Reading the interface of a minibinder for the terminase small subunit

The target is a terminase small subunit, a viral DNA-packaging protein, or possibly one domain of it. Its sequence is: MSYKNIKVADLRKEIKSIEGARAKLVDRIQQAALACVYHAHKHGDVTLAIELCVSVGKGMKHESLRLWMEKFGPMVAKKESILSYSKGKVLEGVDLDSMMAAAEAMQWHEFETEKKAEAFSLDSLVASLLRKLDNAVKEGYEVNEEDAKIIAALRERKPSDAKAATKAGA

The site is a mostly helical surface where nonpolar side chains lie among charged ones. The starting design is a 64-residue, three-helix minibinder: SMQRLVADVLFPNESPIRRFEAGASPEEFERETERVIQAEIRAGVSPDDIRTERRLLRLILRFL

At the start, binder helix 1 lies against target F120, L122 and L125. Helix 3 runs from target I150, past the acidic E146 and D147, to L133, A136 and Y141. All structures and binding outcomes here are computed, and none is measured. Each candidate carries edits to the binder and is compared with the baseline, the best design so far.

Problem 1. Should A7Y be avoided?

Solution. Yes, predicted binding drops. Binder A7, in helix 1, has no steady target contact, and with tyrosine there the binder cannot be placed reliably on the target. The ring may need more room than this position offers. The starting design remains the baseline.

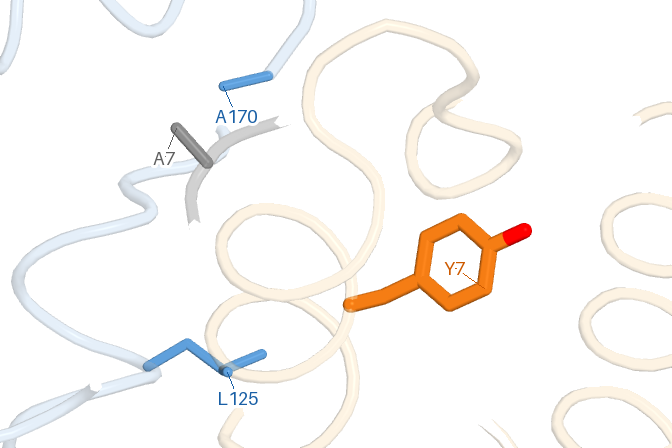
A7Y is shown with target L125 and A170, with the old side chain in gray, the new one in orange and target residues in blue. Here and below, any dashes link polar atoms that lie close in one sampled model; a bond that most other predictions lack is treated as absent in the text.

Problem 2. If we make I60F, do we lose affinity?

Solution. Yes, computed affinity falls. Binder I60, in helix 3, only grazes target L129, and the phenylalanine version has no dependable modelled complex. A rigid ring may fit poorly in the space the smaller isoleucine occupies. I60 stays.

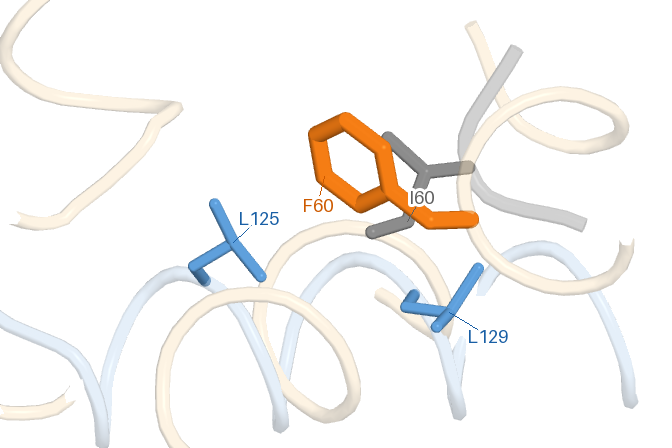
I60F is shown with target L125 and L129.

Problem 3. Does E14Q leave binding unchanged?

Solution. No, predicted binding goes up. Neither glutamate nor glutamine at this helix 1 position holds a steady target contact. The binder shifts, bringing its R19 near the like-charged target K61, so the contacts do not explain the gain. E14Q enters the baseline.

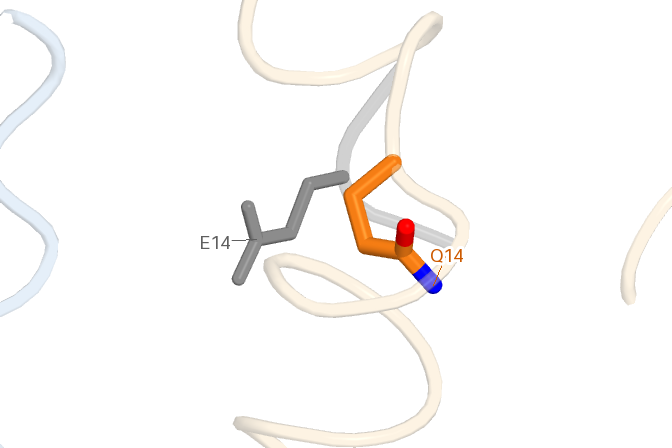
E14Q is shown with no target residue close enough to draw.

Problem 4. Does F63N do anything to binding at all?

Solution. Yes, it greatly weakens modelled binding. Binder F63, at the end of helix 3, rests against target L133, A136 and Y141. With asparagine, no convincing bound arrangement emerges, probably because a small polar amide cannot cover this nonpolar patch as a phenyl ring does. F63 is kept.

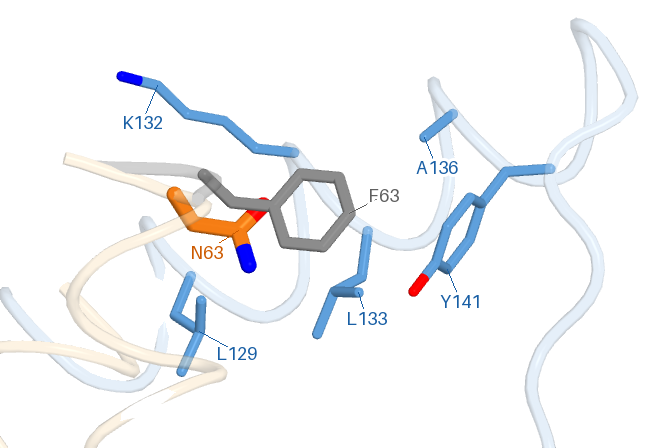
F63N is shown with target L129, K132, L133, A136 and Y141.

Problem 5. Is the Q3R+L59K candidate predicted to strengthen or weaken binding?

Solution. It is predicted to weaken binding sharply. Binder Q3, in helix 1, brushes target R157 and K158, while binder L59, in helix 3, lies against target D147 and I150. With two added positive charges, the binder's placement becomes uncertain. This candidate cannot separate the edits, and neither is retained.

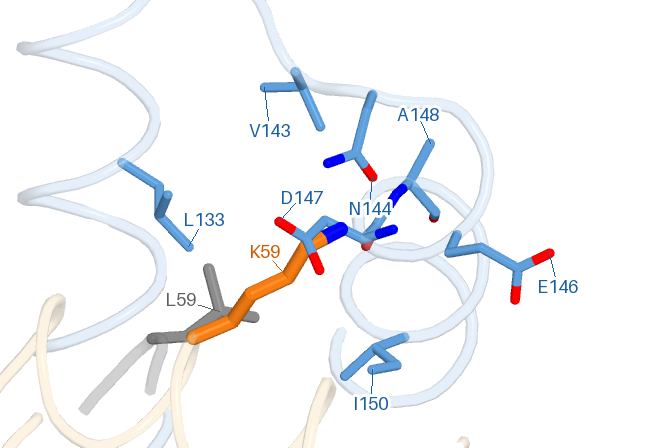
L59K is shown with target residues including L133, E146, D147 and I150.

Problem 6. Does P12N make this a better binder?

Solution. Yes, a far better one in the prediction. Position 12, in helix 1, has no steady target contact before or after, but the binder settles differently. Its V6 now meets target A153 and L154, its L56 meets target I150, and its R19 is no longer near target K61. Proline lacks the backbone NH that a helix uses for hydrogen bonding, so replacing it may let helix 1 take a shape that fits better. The baseline now carries P12N+E14Q.

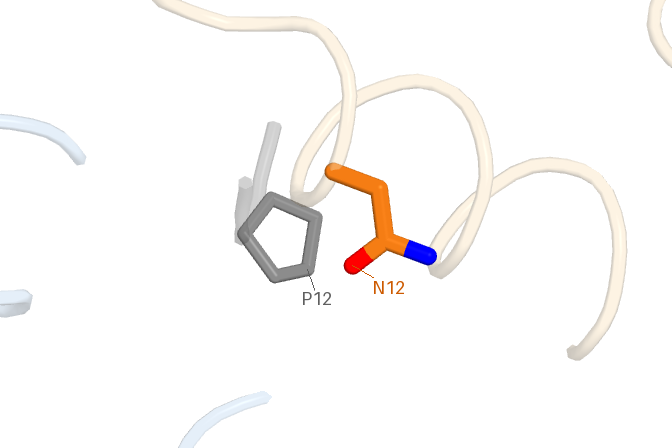
P12N is shown with no target residue within drawing distance.

Problem 7. Should A39Y be avoided?

Solution. Not necessarily; it is predicted to be neutral. Binder A39, in helix 2, makes no lasting target contact, whereas tyrosine reaches target S98 and A102 as the binder shifts. This extra contact outside the main site brings no evident benefit, and the baseline keeps A39.

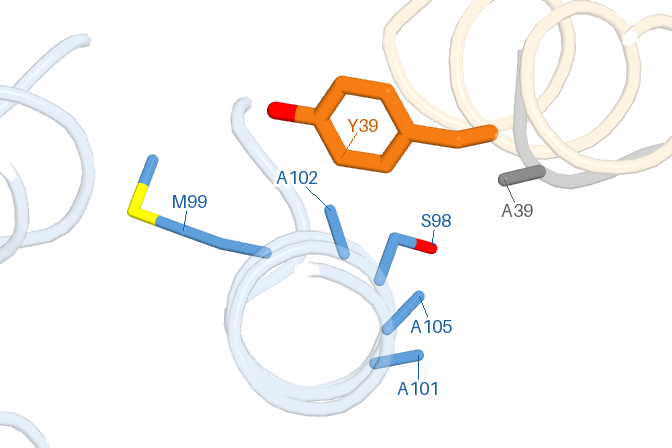
A39Y is shown with target S98, M99, A101, A102 and A105.

Problem 8. If we make L59K alone, do we lose affinity?

Solution. Yes, predicted affinity falls steeply. Binder L59 sits against target D147, which might suggest a salt bridge for lysine, yet the candidate has no trustworthy bound position. Leucine probably fills a partly buried space where a charge is costly. L59K is thus damaging without Q3R, and it is discarded.

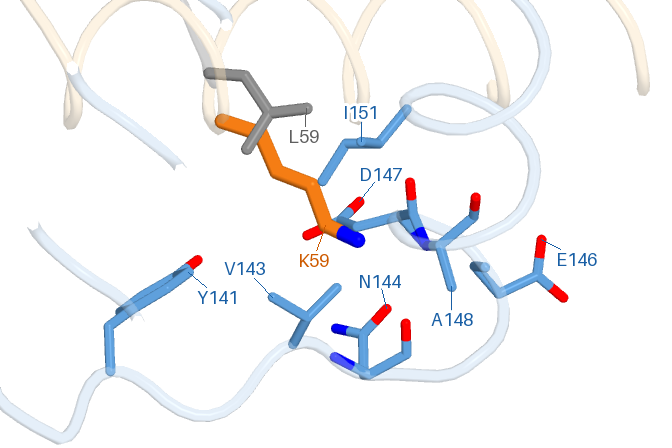
L59K is shown with target residues including Y141, E146, D147 and I151.

Problem 9. Does T52W+L59H leave binding unchanged?

Solution. No, computed binding goes down a long way. In helix 3, binder T52 touches target I150 and binder L59 touches target D147. After the edits, the complex is too uncertain to read. Tryptophan may crowd the first spot and histidine may be too polar for the second, but their effects cannot be separated. The baseline stands.

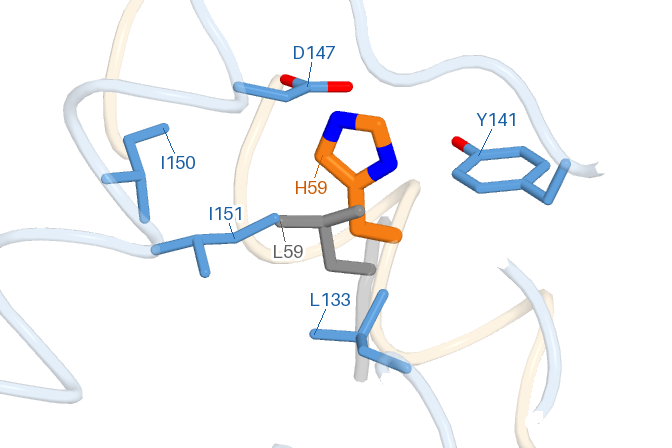
L59H is shown with target L133, Y141, D147, I150 and I151.

Problem 10. Does F63M do anything to binding at all?

Solution. Yes, it weakens predicted binding. Methionine keeps the ring's contacts with target L133, A136 and Y141 and adds L129 and K132, while binder R62 trades packing against target Y141 for a hydrogen bond to it. Being nonpolar, methionine plausibly suits the patch better than asparagine, but its flexible chain may fill it less snugly than a flat ring, despite touching more residues. F63 stays.

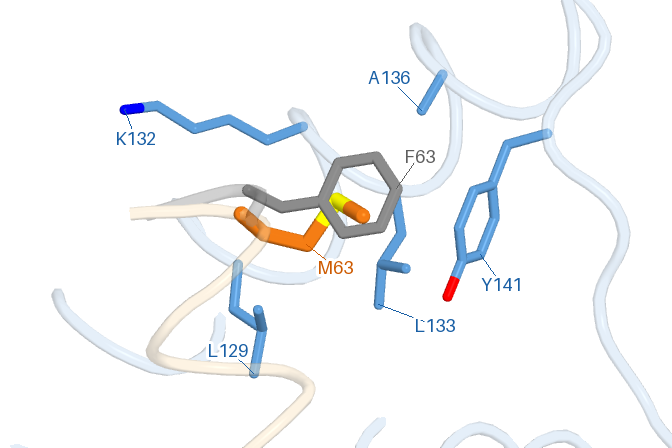
F63M is shown with target L129, K132, L133, A136 and Y141.

Problem 11. Is F11L predicted to strengthen or weaken binding?

Solution. Neither; predicted binding stays about the same. Binder F11, in helix 1, touches target L122 in the starting design but has no steady partner in this baseline. In a shifted pose, leucine meets target L122, K163 and A164, and binder Q14 and R18 meet target F120. The added contacts yield no clear advantage, so F11 remains.

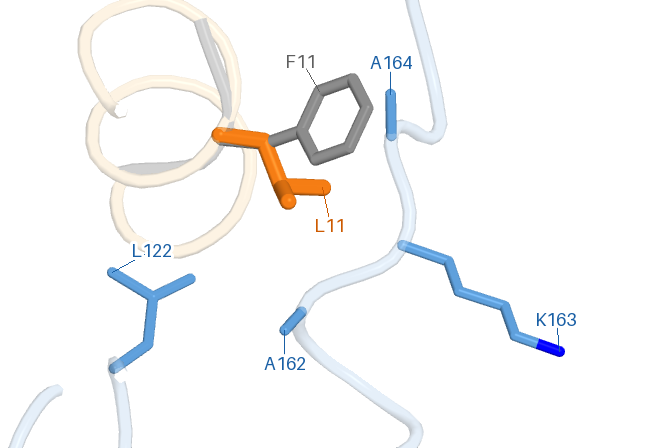
F11L is shown with target L122, A162, K163 and A164.

Problem 12. Does L10Y+A39I make this a better binder?

Solution. No, it is predicted to be a worse one. Binder L10, in helix 1, touches target L122, and tyrosine extends this to E118, S121 and L125. Binder position 39 still has no steady contact. As the binder moves, its Q3 gains target R157, but its M2 loses target K149 and its V6 loses target A153. The larger ring may displace the start of helix 1, although A39I could also contribute. Neither edit is kept.

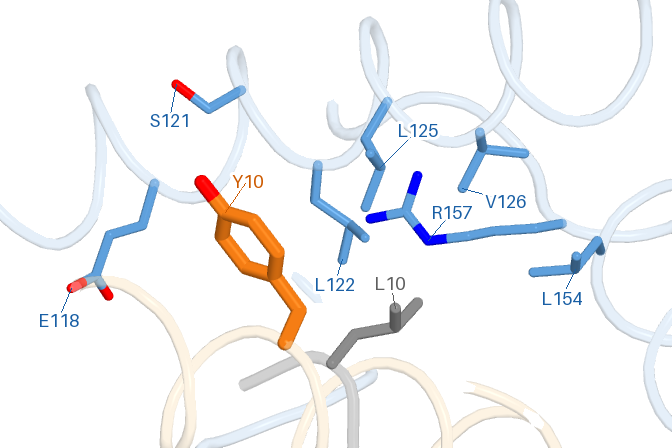
L10Y is shown with target residues including E118, S121, L122 and L125.

Problem 13. Should L56W be avoided?

Solution. Yes, modelled binding drops severely. Binder L56, in the middle of helix 3, presses against target I150, a good nonpolar match. With tryptophan there is no well-defined bound position, which suggests that the indole is too large to fit between the helices. L56 stays.

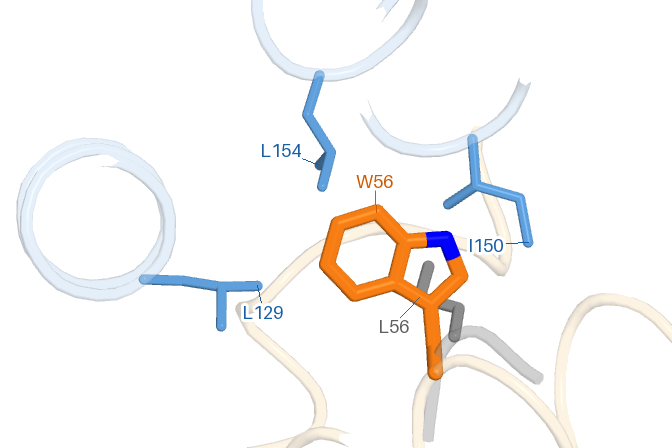
L56W is shown with target L129, I150 and L154.

Problem 14. If we make M2D+F63V, do we lose affinity?

Solution. Yes, expected affinity falls greatly. Binder M2, at the start of helix 1, lies on target K149 and A153, and binder F63 covers target L133, A136 and Y141. The edited binder cannot be placed with any certainty. Aspartate removes a nonpolar chain, while valine is short and less suited to a helix, so either edit could be responsible. Both are dropped.

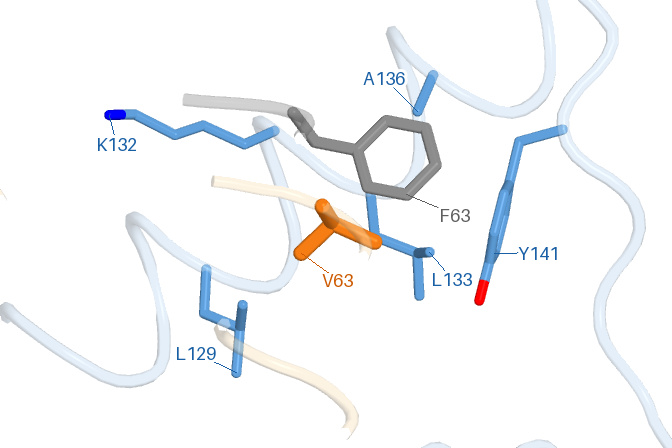
F63V is shown with target L129, K132, L133, A136 and Y141.

Problem 15. Does L56P+L64V leave binding unchanged?

Solution. No, predicted binding goes down sharply. Binder L56 contacts target I150, and the binder's terminal L64 touches target S128 and shares a backbone hydrogen bond with target K132. No reliable complex emerges after the edits. Proline probably disrupts helix 3, though the shorter valine may also play a part. The baseline is unchanged.

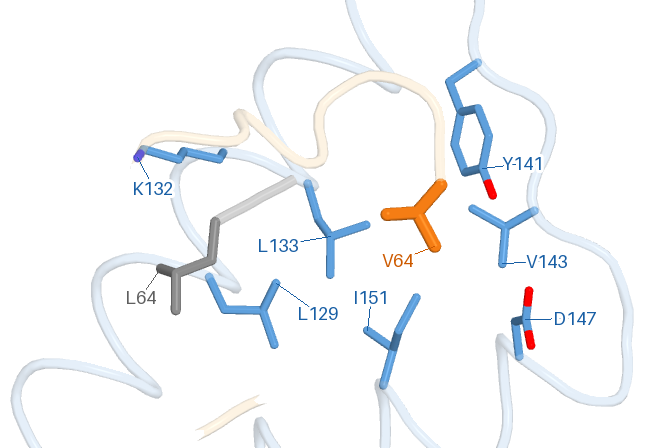
L64V is shown with target residues including L129, K132, L133 and Y141.

Problem 16. Does E21A+V36I do anything to binding at all?

Solution. Yes, it strengthens computed binding. Binder E21, in helix 1, touches target L125, while alanine there touches both F120 and L125. Binder position 36, in helix 2, has no steady contact either way. As the pose shifts, binder L10 gains target V126, binder Q14 gains target L122, and binder R18 hydrogen bonds to the backbone of target F120, although binder I17 loses target L125. Removing a charge beside nonpolar residues is a plausible cause, but V36I could act through the binder's own packing. Both edits join the baseline.

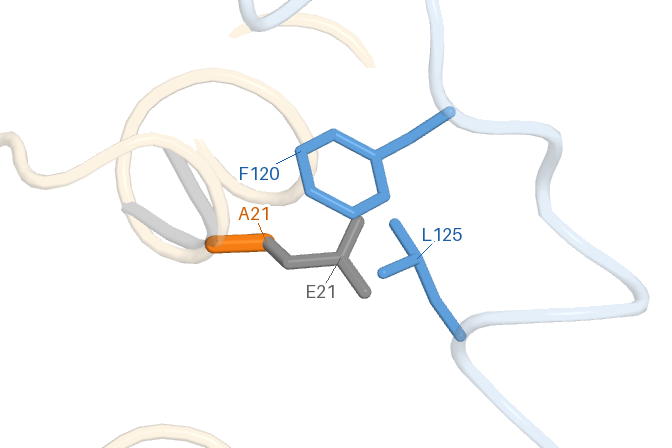
E21A is shown with target F120 and L125.

Problem 17. Is R19Y predicted to strengthen or weaken binding?

Solution. It is predicted to weaken binding greatly. In this baseline, binder R19 in helix 1 lies against target E114 and forms a salt bridge with it. Tyrosine holds no steady target contact. Binder L10 also loses target V126 and R157, and binder Q14 loses target L122, so the charge pair appears to help position much of helix 1. R19 stays.

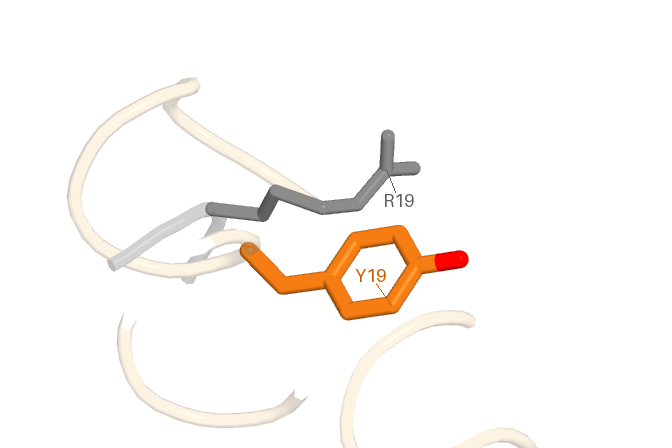
R19Y is shown with no target residue near enough to draw.

Problem 18. Does L59S make this a better binder?

Solution. No, a far worse one in the prediction. Binder L59 rests against target D147, and the serine version finds no settled position. Since small serine and long, charged lysine both fare badly, this position probably needs nonpolar bulk. L59 is kept.

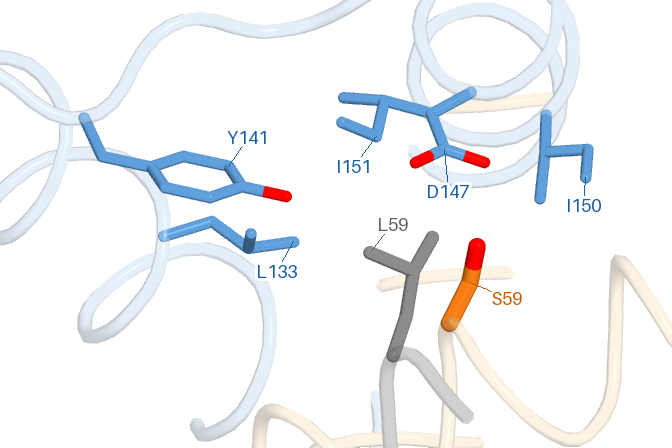
L59S is shown with target L133, Y141, D147, I150 and I151.

The best design overall is the candidate from Problem 16, which carries P12N+E14Q+E21A+V36I. It is predicted to bind far better than the start, and its interface is modelled with confidence. Its sequence is: SMQRLVADVLFNNQSPIRRFAAGASPEEFERETERIIQAEIRAGVSPDDIRTERRLLRLILRFL

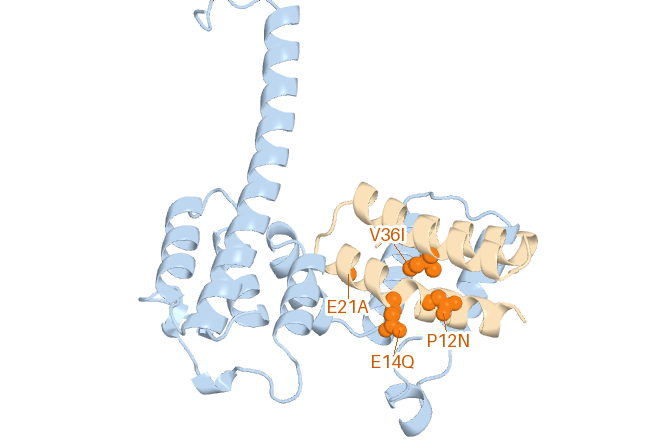
The whole final complex is shown with the target in pale blue, the binder in pale orange and the side chains that differ from the start as orange spheres.

Against this target, the predictions favor a helix 3 with closely fitted nonpolar side chains. They prefer phenylalanine at binder position 63, against target L133, A136 and Y141; leucine at 56, against target I150 and L154; and leucine at 59, even beside the acidic target D147. Binder R55 adds salt bridges to target E146 and D147, though no candidate tests it.

In helix 1, binder M2, V6 and L10 supply nonpolar contact, and the predictions favor arginine at 19, paired with target E114. They also prefer asparagine to proline at binder position 12 and glutamine to glutamate at 14. Alanine at 21 appears to suit target F120 and L125, although it is tested only alongside V36I.

The predictions argue against polar or charged replacements at binder positions 59 and 63, large aromatic rings at 7, 56 and 60, and loss of the salt bridge at 19. They do not reward extra contacts as such, but favor side chains whose size and polarity let both helices sit against the target together.